Researcher: The target is the phosphotransferase system EIIB component type 2/3 domain-containing protein.

Target sequence: MATSIPASSVDTIIFACEAGIGSSIMGVNALKKKLKAAGLSVNVIHKPVRAVPASAKVVVAHKGLADFARKQAPNAVVIAFSQFLNDPVFDKIVESLKTGGDLMEAR

Starting minibinder: SNPFEEFLRKAKRGLRSDEEMEDFIDAFELMREIWENGEVEEEYPDENERSARDMRRAAEEVRRILERRRS

Modeller: Every structure and outcome here is a computed prediction, not an experimental measurement.

Researcher: What happens with Phe4His in the binder's first helix and Ile34Thr in its second?

Modeller: The variant ranks far worse than the start, which remains the running best. Phe4 lies against target Ser23, Ile25 and Met26, and Ile34 against target Ile21 and His46. After the swaps, the binder cannot be placed reliably. Making both side chains more polar probably weakens hydrophobic packing, though their effects cannot be separated.

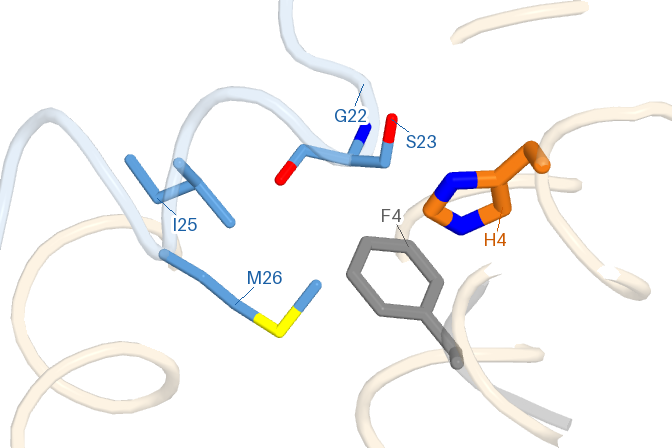
Phe4His, laid onto the earlier pose near target Ser23, Ile25 and Met26, with the old side chain gray, the new one orange and target residues blue. Each close-up shows one of several predicted models, with close polar atoms joined by dashes; the text goes by what most predictions agree on, which may be fewer bonds.

Researcher: What about Asp26Gly and Met31Tyr in helix 2, with Val40His in the following loop?

Modeller: Predicted affinity decreases. Gly26 gives up the aspartate's salt bridge to target Lys33, and His40 only grazes target Ile21, where valine rested. Tyr31 keeps methionine's contacts with target Ile21 and Ile25, but binder Phe4 loses Ile25. The missing charge pair and looser packing could both contribute.

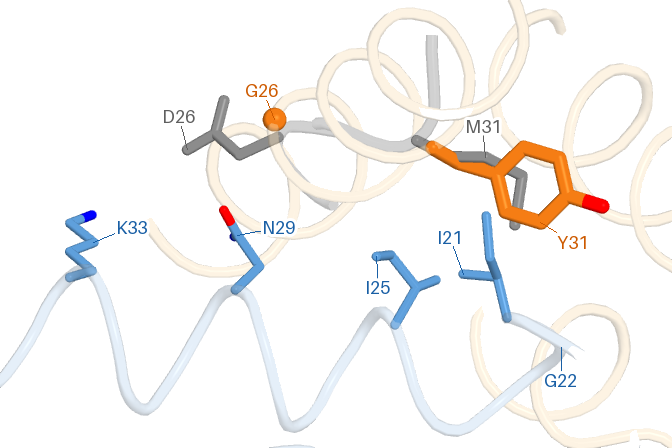
Met31Tyr and Asp26Gly with target Ile21, Ile25, Asn29 and Lys33.

Researcher: And Glu39Lys alone, in that loop?

Modeller: It ranks about the same and is not kept. Glu39 only brushes target His46, and lysine finds no lasting partner, so charge seems to matter little here.

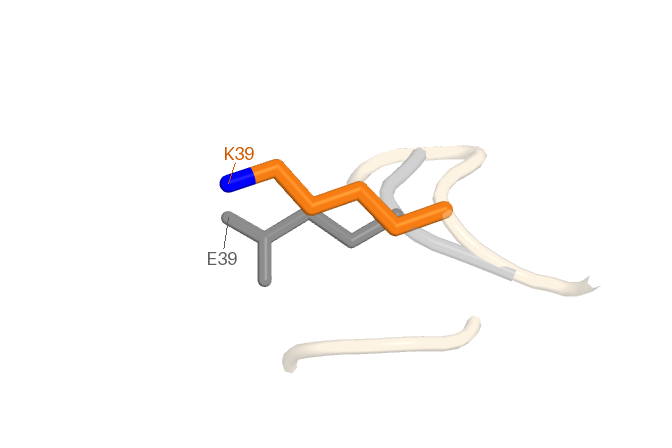
Glu39Lys, with no target residue close enough to be drawn.

Researcher: How does Asp26Gly fare alongside Met55His in helix 3?

Modeller: That pair ranks worse. The salt bridge to target Lys33 goes again, and His55 scarcely reaches target Ile25, which methionine covered. Binder Phe4 also loses Ile25. Both Gly26 variants thus sacrifice a charge pair and some hydrophobic contact, and glycine may also loosen the helix.

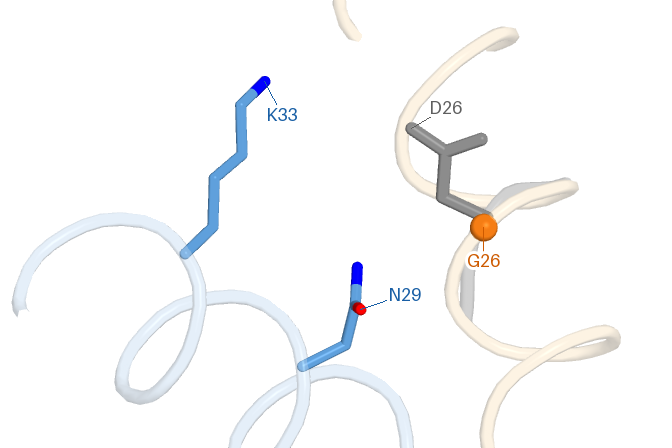
Asp26Gly beside target Asn29 and Lys33.

Researcher: What do the loop swaps Glu43Lys and Tyr44Ser do?

Modeller: They decrease predicted affinity. Target Arg50 had a salt bridge from Glu43 and a hydrogen bond from Tyr44, which also leaned on it and on target Ala19. Lys43 sits against target Gly20 instead, while Ser44 makes no stable contact. Binder Phe4 and Met31 lose target Ile25 too. A positive lysine and a short serine are plausibly poor partners for arginine.

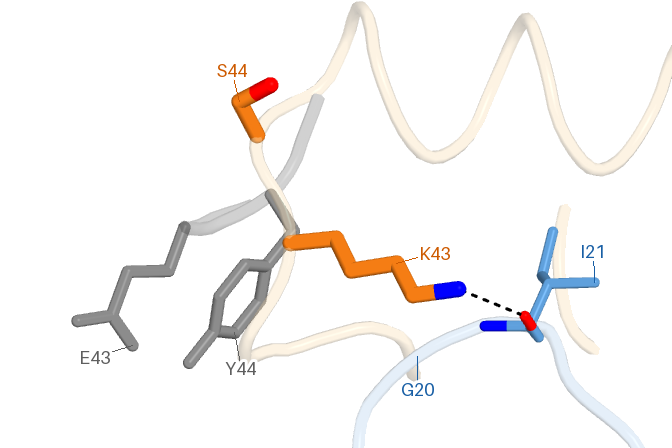
Glu43Lys and Tyr44Ser near target Gly20 and Ile21, with the old binder laid onto the new pose.

Researcher: What about Ala27Lys, in helix 2?

Modeller: It ranks far worse. Ala27 nestles against target Met26 and Asn29, and with lysine there is no trustworthy bound arrangement. A space that suits a methyl group probably cannot take a long, charged side chain.

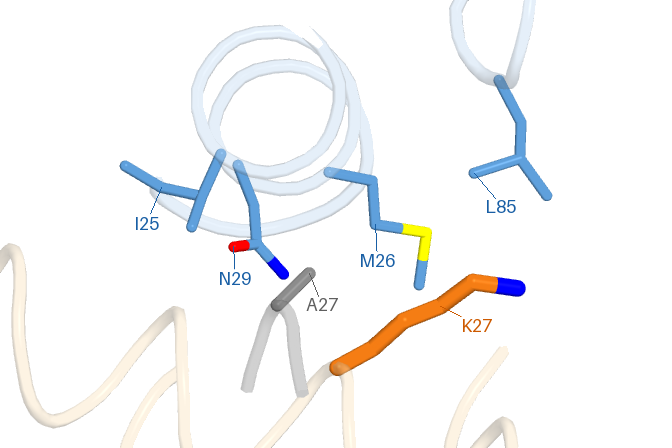
Ala27Lys with target Ile25, Met26, Asn29 and Leu85.

Researcher: And Ala27Ser at the same position?

Modeller: Predicted affinity is essentially unchanged, so the start is still the running best. Serine retains the contacts with target Met26 and Asn29 and adds a hydrogen bond to Asn29. It appears small enough to fit, but the bond may only repay the cost of removing water from its hydroxyl.

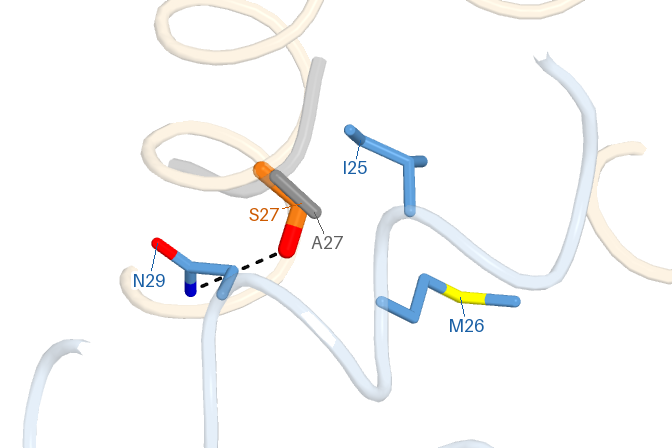
Ala27Ser with target Ile25, Met26 and Asn29.

Researcher: How about Glu42Ala in the loop, with Asn48Phe and Ser51Glu in helix 3?

Modeller: This variant ranks better and becomes the running best. Position 48 trades a hydrogen bond to the backbone of target Ile21 for an aromatic ring against that residue. Ser51 hardly reached the target, whereas Glu51 meets Gly20 and hydrogen-bonds to the Gly22 backbone. Position 42 has no steady contact either way.

Fuller coverage of this target loop may explain the gain, although binder Phe4 loses target Ser23 and Met26, and binder Ile34 loses Ile21. No single swap can take the credit.

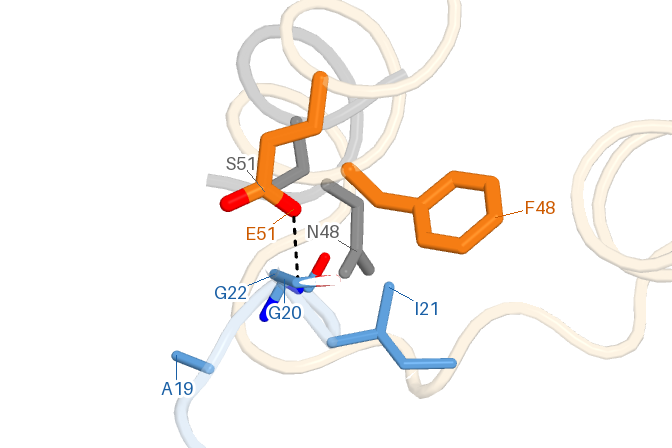
Ser51Glu and Asn48Phe beside target Ala19, Gly20, Ile21 and Gly22.

Researcher: On that design, what does Pro3Glu do in helix 1?

Modeller: Predicted affinity increases, and the swap is carried forward. Glu3 keeps proline's contact with target Ser23 and also reaches target Phe84. Binder Phe4 and Ile34 recover the contacts they had just lost, while Glu51 gives up target Gly20 and its bond to Gly22. The benefit may come from longer reach, a resettled helix, or both.

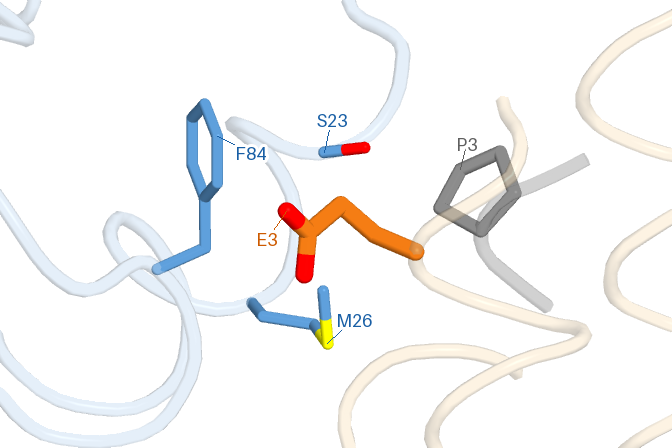
Pro3Glu near target Ser23, Met26 and Phe84.

Researcher: What if Glu3Pro and Phe48Asn are combined with Glu51Tyr?

Modeller: The result ranks far worse than the running best. Pro3 loses target Phe84, and Asn48 returns to bonding the target Ile21 backbone, where the ring covered Gly20 and Ile21. Tyr51 touches target Gly22, as glutamate did. Binder Ile34 loses Ile21 as Met31 gains it, and binder Glu20 leaves target Leu85. Undoing Glu3 probably costs something, since it helped alone, but the other swaps may share the blame.

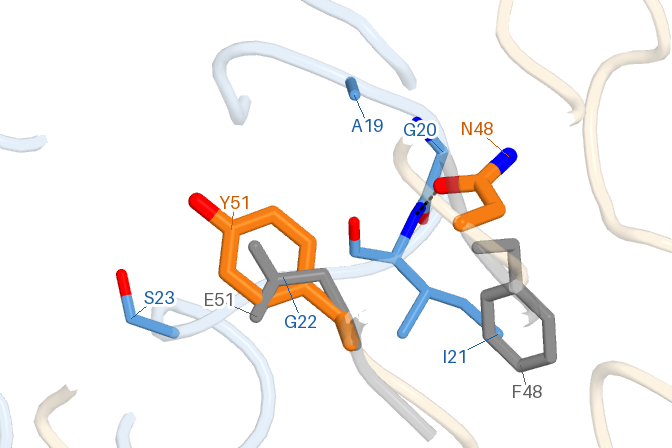
Phe48Asn and Glu51Tyr along target Ala19 through Ser23.

Researcher: What about Glu3Asp and Phe7Trp in helix 1, plus Glu41Asp in the loop?

Modeller: Predicted affinity decreases sharply. The shorter Asp3 hydrogen-bonds to target Ser23 but misses Phe84, and the bulkier Trp7 contacts target Met26 in place of Leu85. Binder Phe4 loses Ser23 and Met26, which suggests a disturbed fit along helix 1. Asp41 stays against target Pro48 and gains a salt bridge to Lys47, but the added polar contacts do not rescue the variant.

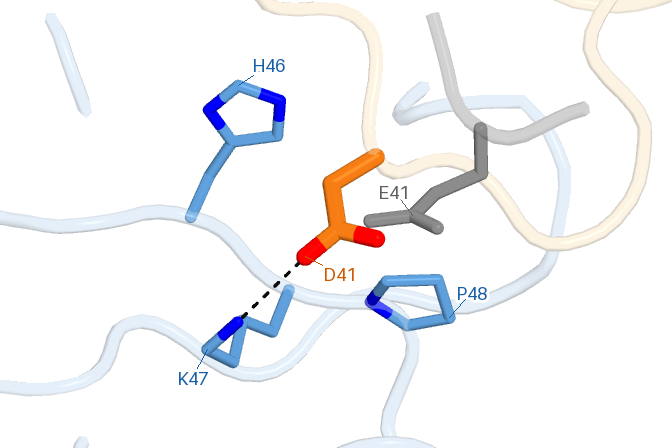
Glu41Asp beside target His46, Lys47 and Pro48.

Researcher: And Glu3Tyr together with Phe4Leu?

Modeller: That ranks far worse. Tyr3 adds target Met26 to the Ser23 and Phe84 contacts, but Leu4 merely skims Ser23, where phenylalanine spanned target Ser23, Ile25 and Met26. Hydrophobic character alone may be insufficient at position 4 without the ring's breadth, though the tyrosine could also be at fault.

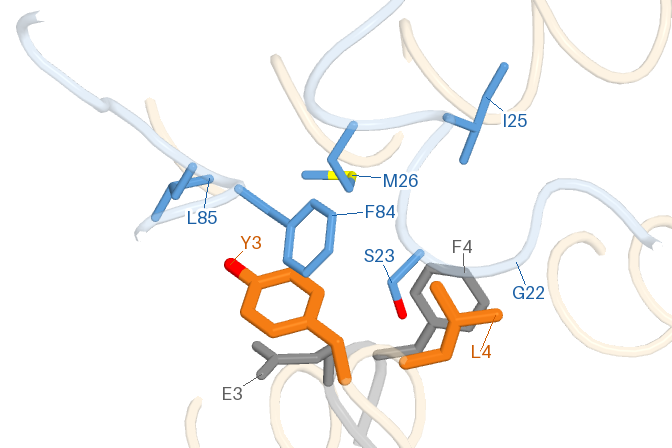
Glu3Tyr and Phe4Leu with target Ser23, Ile25, Met26 and Phe84.

Researcher: How does Phe4Asn do with Arg16Glu, in the loop after helix 1?

Modeller: There is a large decrease in predicted affinity. Asn4 keeps only a glancing contact with target Met26, and Glu16 loses arginine's faint touch on target Leu85. Binder Met55 picks up Met26, but Glu20 and Ile34 lose target Leu85 and Ile21, respectively. Since Arg16 made so little contact, removing the Phe4 ring is the likelier cause.

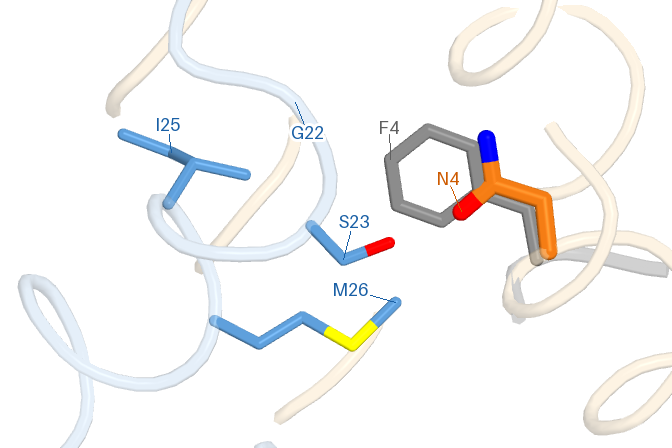
Phe4Asn near target Gly22, Ser23, Ile25 and Met26.

Researcher: What comes of Phe7Ile with Leu30Ala in helix 2?

Modeller: The variant ranks far worse. Leu30 reaches across Ile25, Val28, Asn29 and Lys32 on the target helix, while alanine only just meets Ile25 and Asn29. Ile7 retains target Leu85 and adds Met26. A gap left by the leucine is a reasonable explanation, although binder Phe4, Glu20 and Asp23 also lose contacts, and neither swap is isolated.

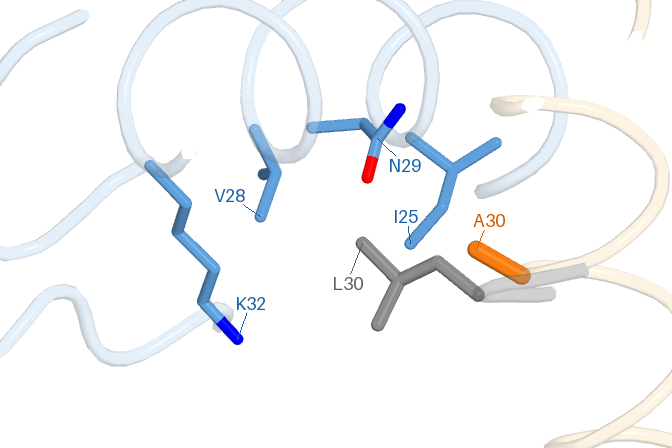
Leu30Ala facing target Ile25, Val28, Asn29 and Lys32.

Researcher: What about Arg16Lys, Met31Phe and Phe48Tyr together?

Modeller: Predicted affinity decreases steeply. Met31 rested on target Ile25, Phe48 covered target Gly20 and Ile21, and Arg16 was marginal at target Leu85. The variant has no dependable placement, so its contacts cannot explain the result. Crowding at 31 or a buried hydroxyl at 48 are only possibilities.

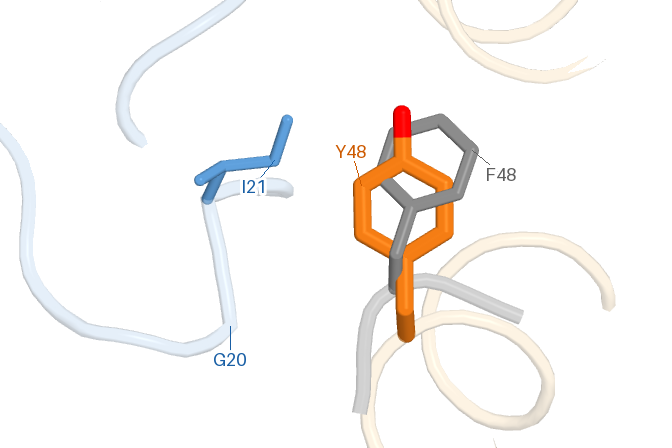
Phe48Tyr beside target Gly20 and Ile21.

Researcher: And Trp35Arg in helix 2 with Ala58Ser in helix 3?

Modeller: This pair ranks better, and both swaps join the running best. Neither position holds a steady contact with the target before or after, so the contacts do not account for the gain. An effect on the binder's own fold or surface is conceivable.

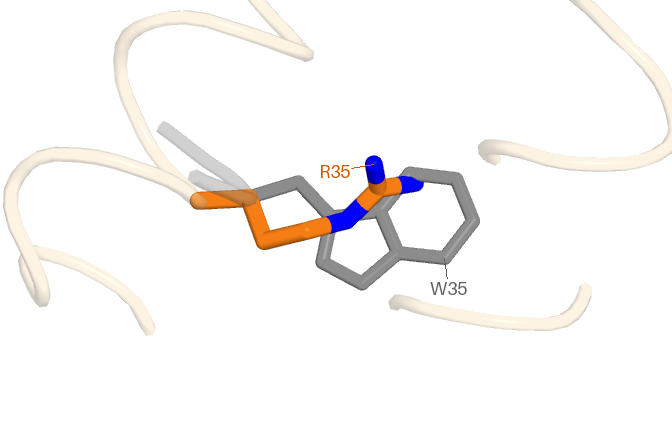
Trp35Arg, with no target residue near enough to be drawn.

Researcher: What do Glu3Phe and Ala27Glu do to that design?

Modeller: It ranks far worse with them. Glu3 lay against target Ser23 and Phe84, and Ala27 against target Met26 and Asn29, but how the variant binds is uncertain. Glutamate may overfill position 27, consistent with lysine's effect and serine's tolerance there, though Phe3 could contribute.

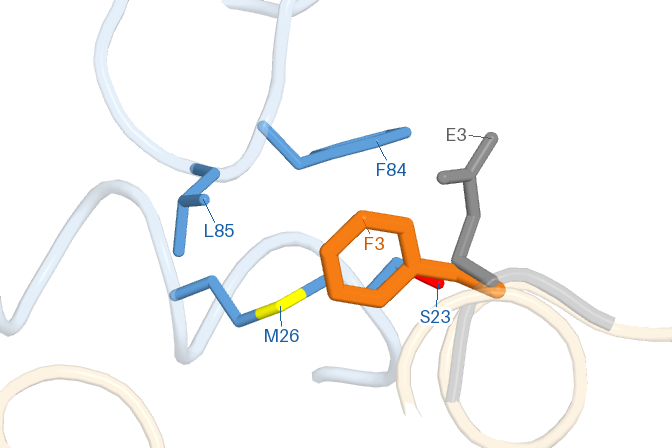
Glu3Phe, laid onto the earlier pose near target Ser23, Met26, Phe84 and Leu85.

Researcher: What about Phe48Gln alone?

Modeller: Predicted affinity decreases greatly. Glutamine still meets target Gly20 but loses Ile21. Elsewhere, binder Glu20, Leu30 and Ile34 lose target Leu85, Val28 and Ile21, respectively. This swap isolates position 48 and suggests that a nonpolar ring over Ile21 helps seat the wider interface.

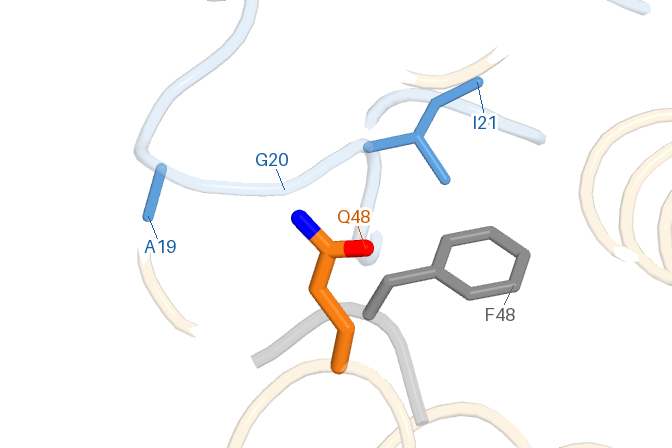
Phe48Gln beside target Ala19, Gly20 and Ile21.

Researcher: Which design is best overall?

Modeller: The one carrying Pro3Glu, Trp35Arg, Glu42Ala, Asn48Phe, Ser51Glu and Ala58Ser. It ranks far better than the start, and its interface is predicted with confidence.

Final sequence: SNEFEEFLRKAKRGLRSDEEMEDFIDAFELMREIRENGEVEAEYPDEFEREARDMRRSAEEVRRILERRRS

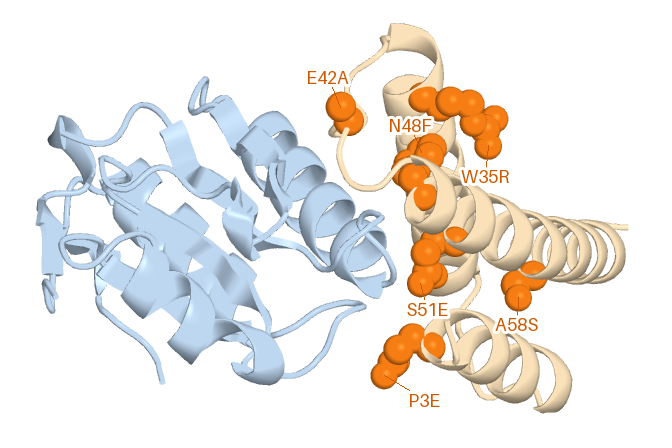
The whole final complex, with the target pale blue, the binder pale orange and side chains that differ from the start as orange spheres.

Researcher: So what does this target want from a binder?

Modeller: The predictions favor hydrophobic cover over target Ile21, Ile25 and Met26, supplied by binder Phe4, Phe24, Leu30, Met31, Ile34, Phe48 and Met55, with Phe7 against target Leu85. Single swaps give the clearest preferences: phenylalanine over glutamine at 48, glutamate over proline at 3, and a small side chain, alanine or serine, at 27. Support for Phe4 and Leu30 comes from combined swaps and is less direct.

Around that core, the favored design pairs binder Asp23 and Asp26 with target Lys33, Glu41 with target Lys47, and Tyr44 with target Arg50. The predictions argue against long, charged residues at 27, shrinking the hydrophobic anchors or making them polar, and stripping target Lys33 or Arg50 of their partners. They favor preserving that close fit over trading it for an extra hydrogen bond or salt bridge.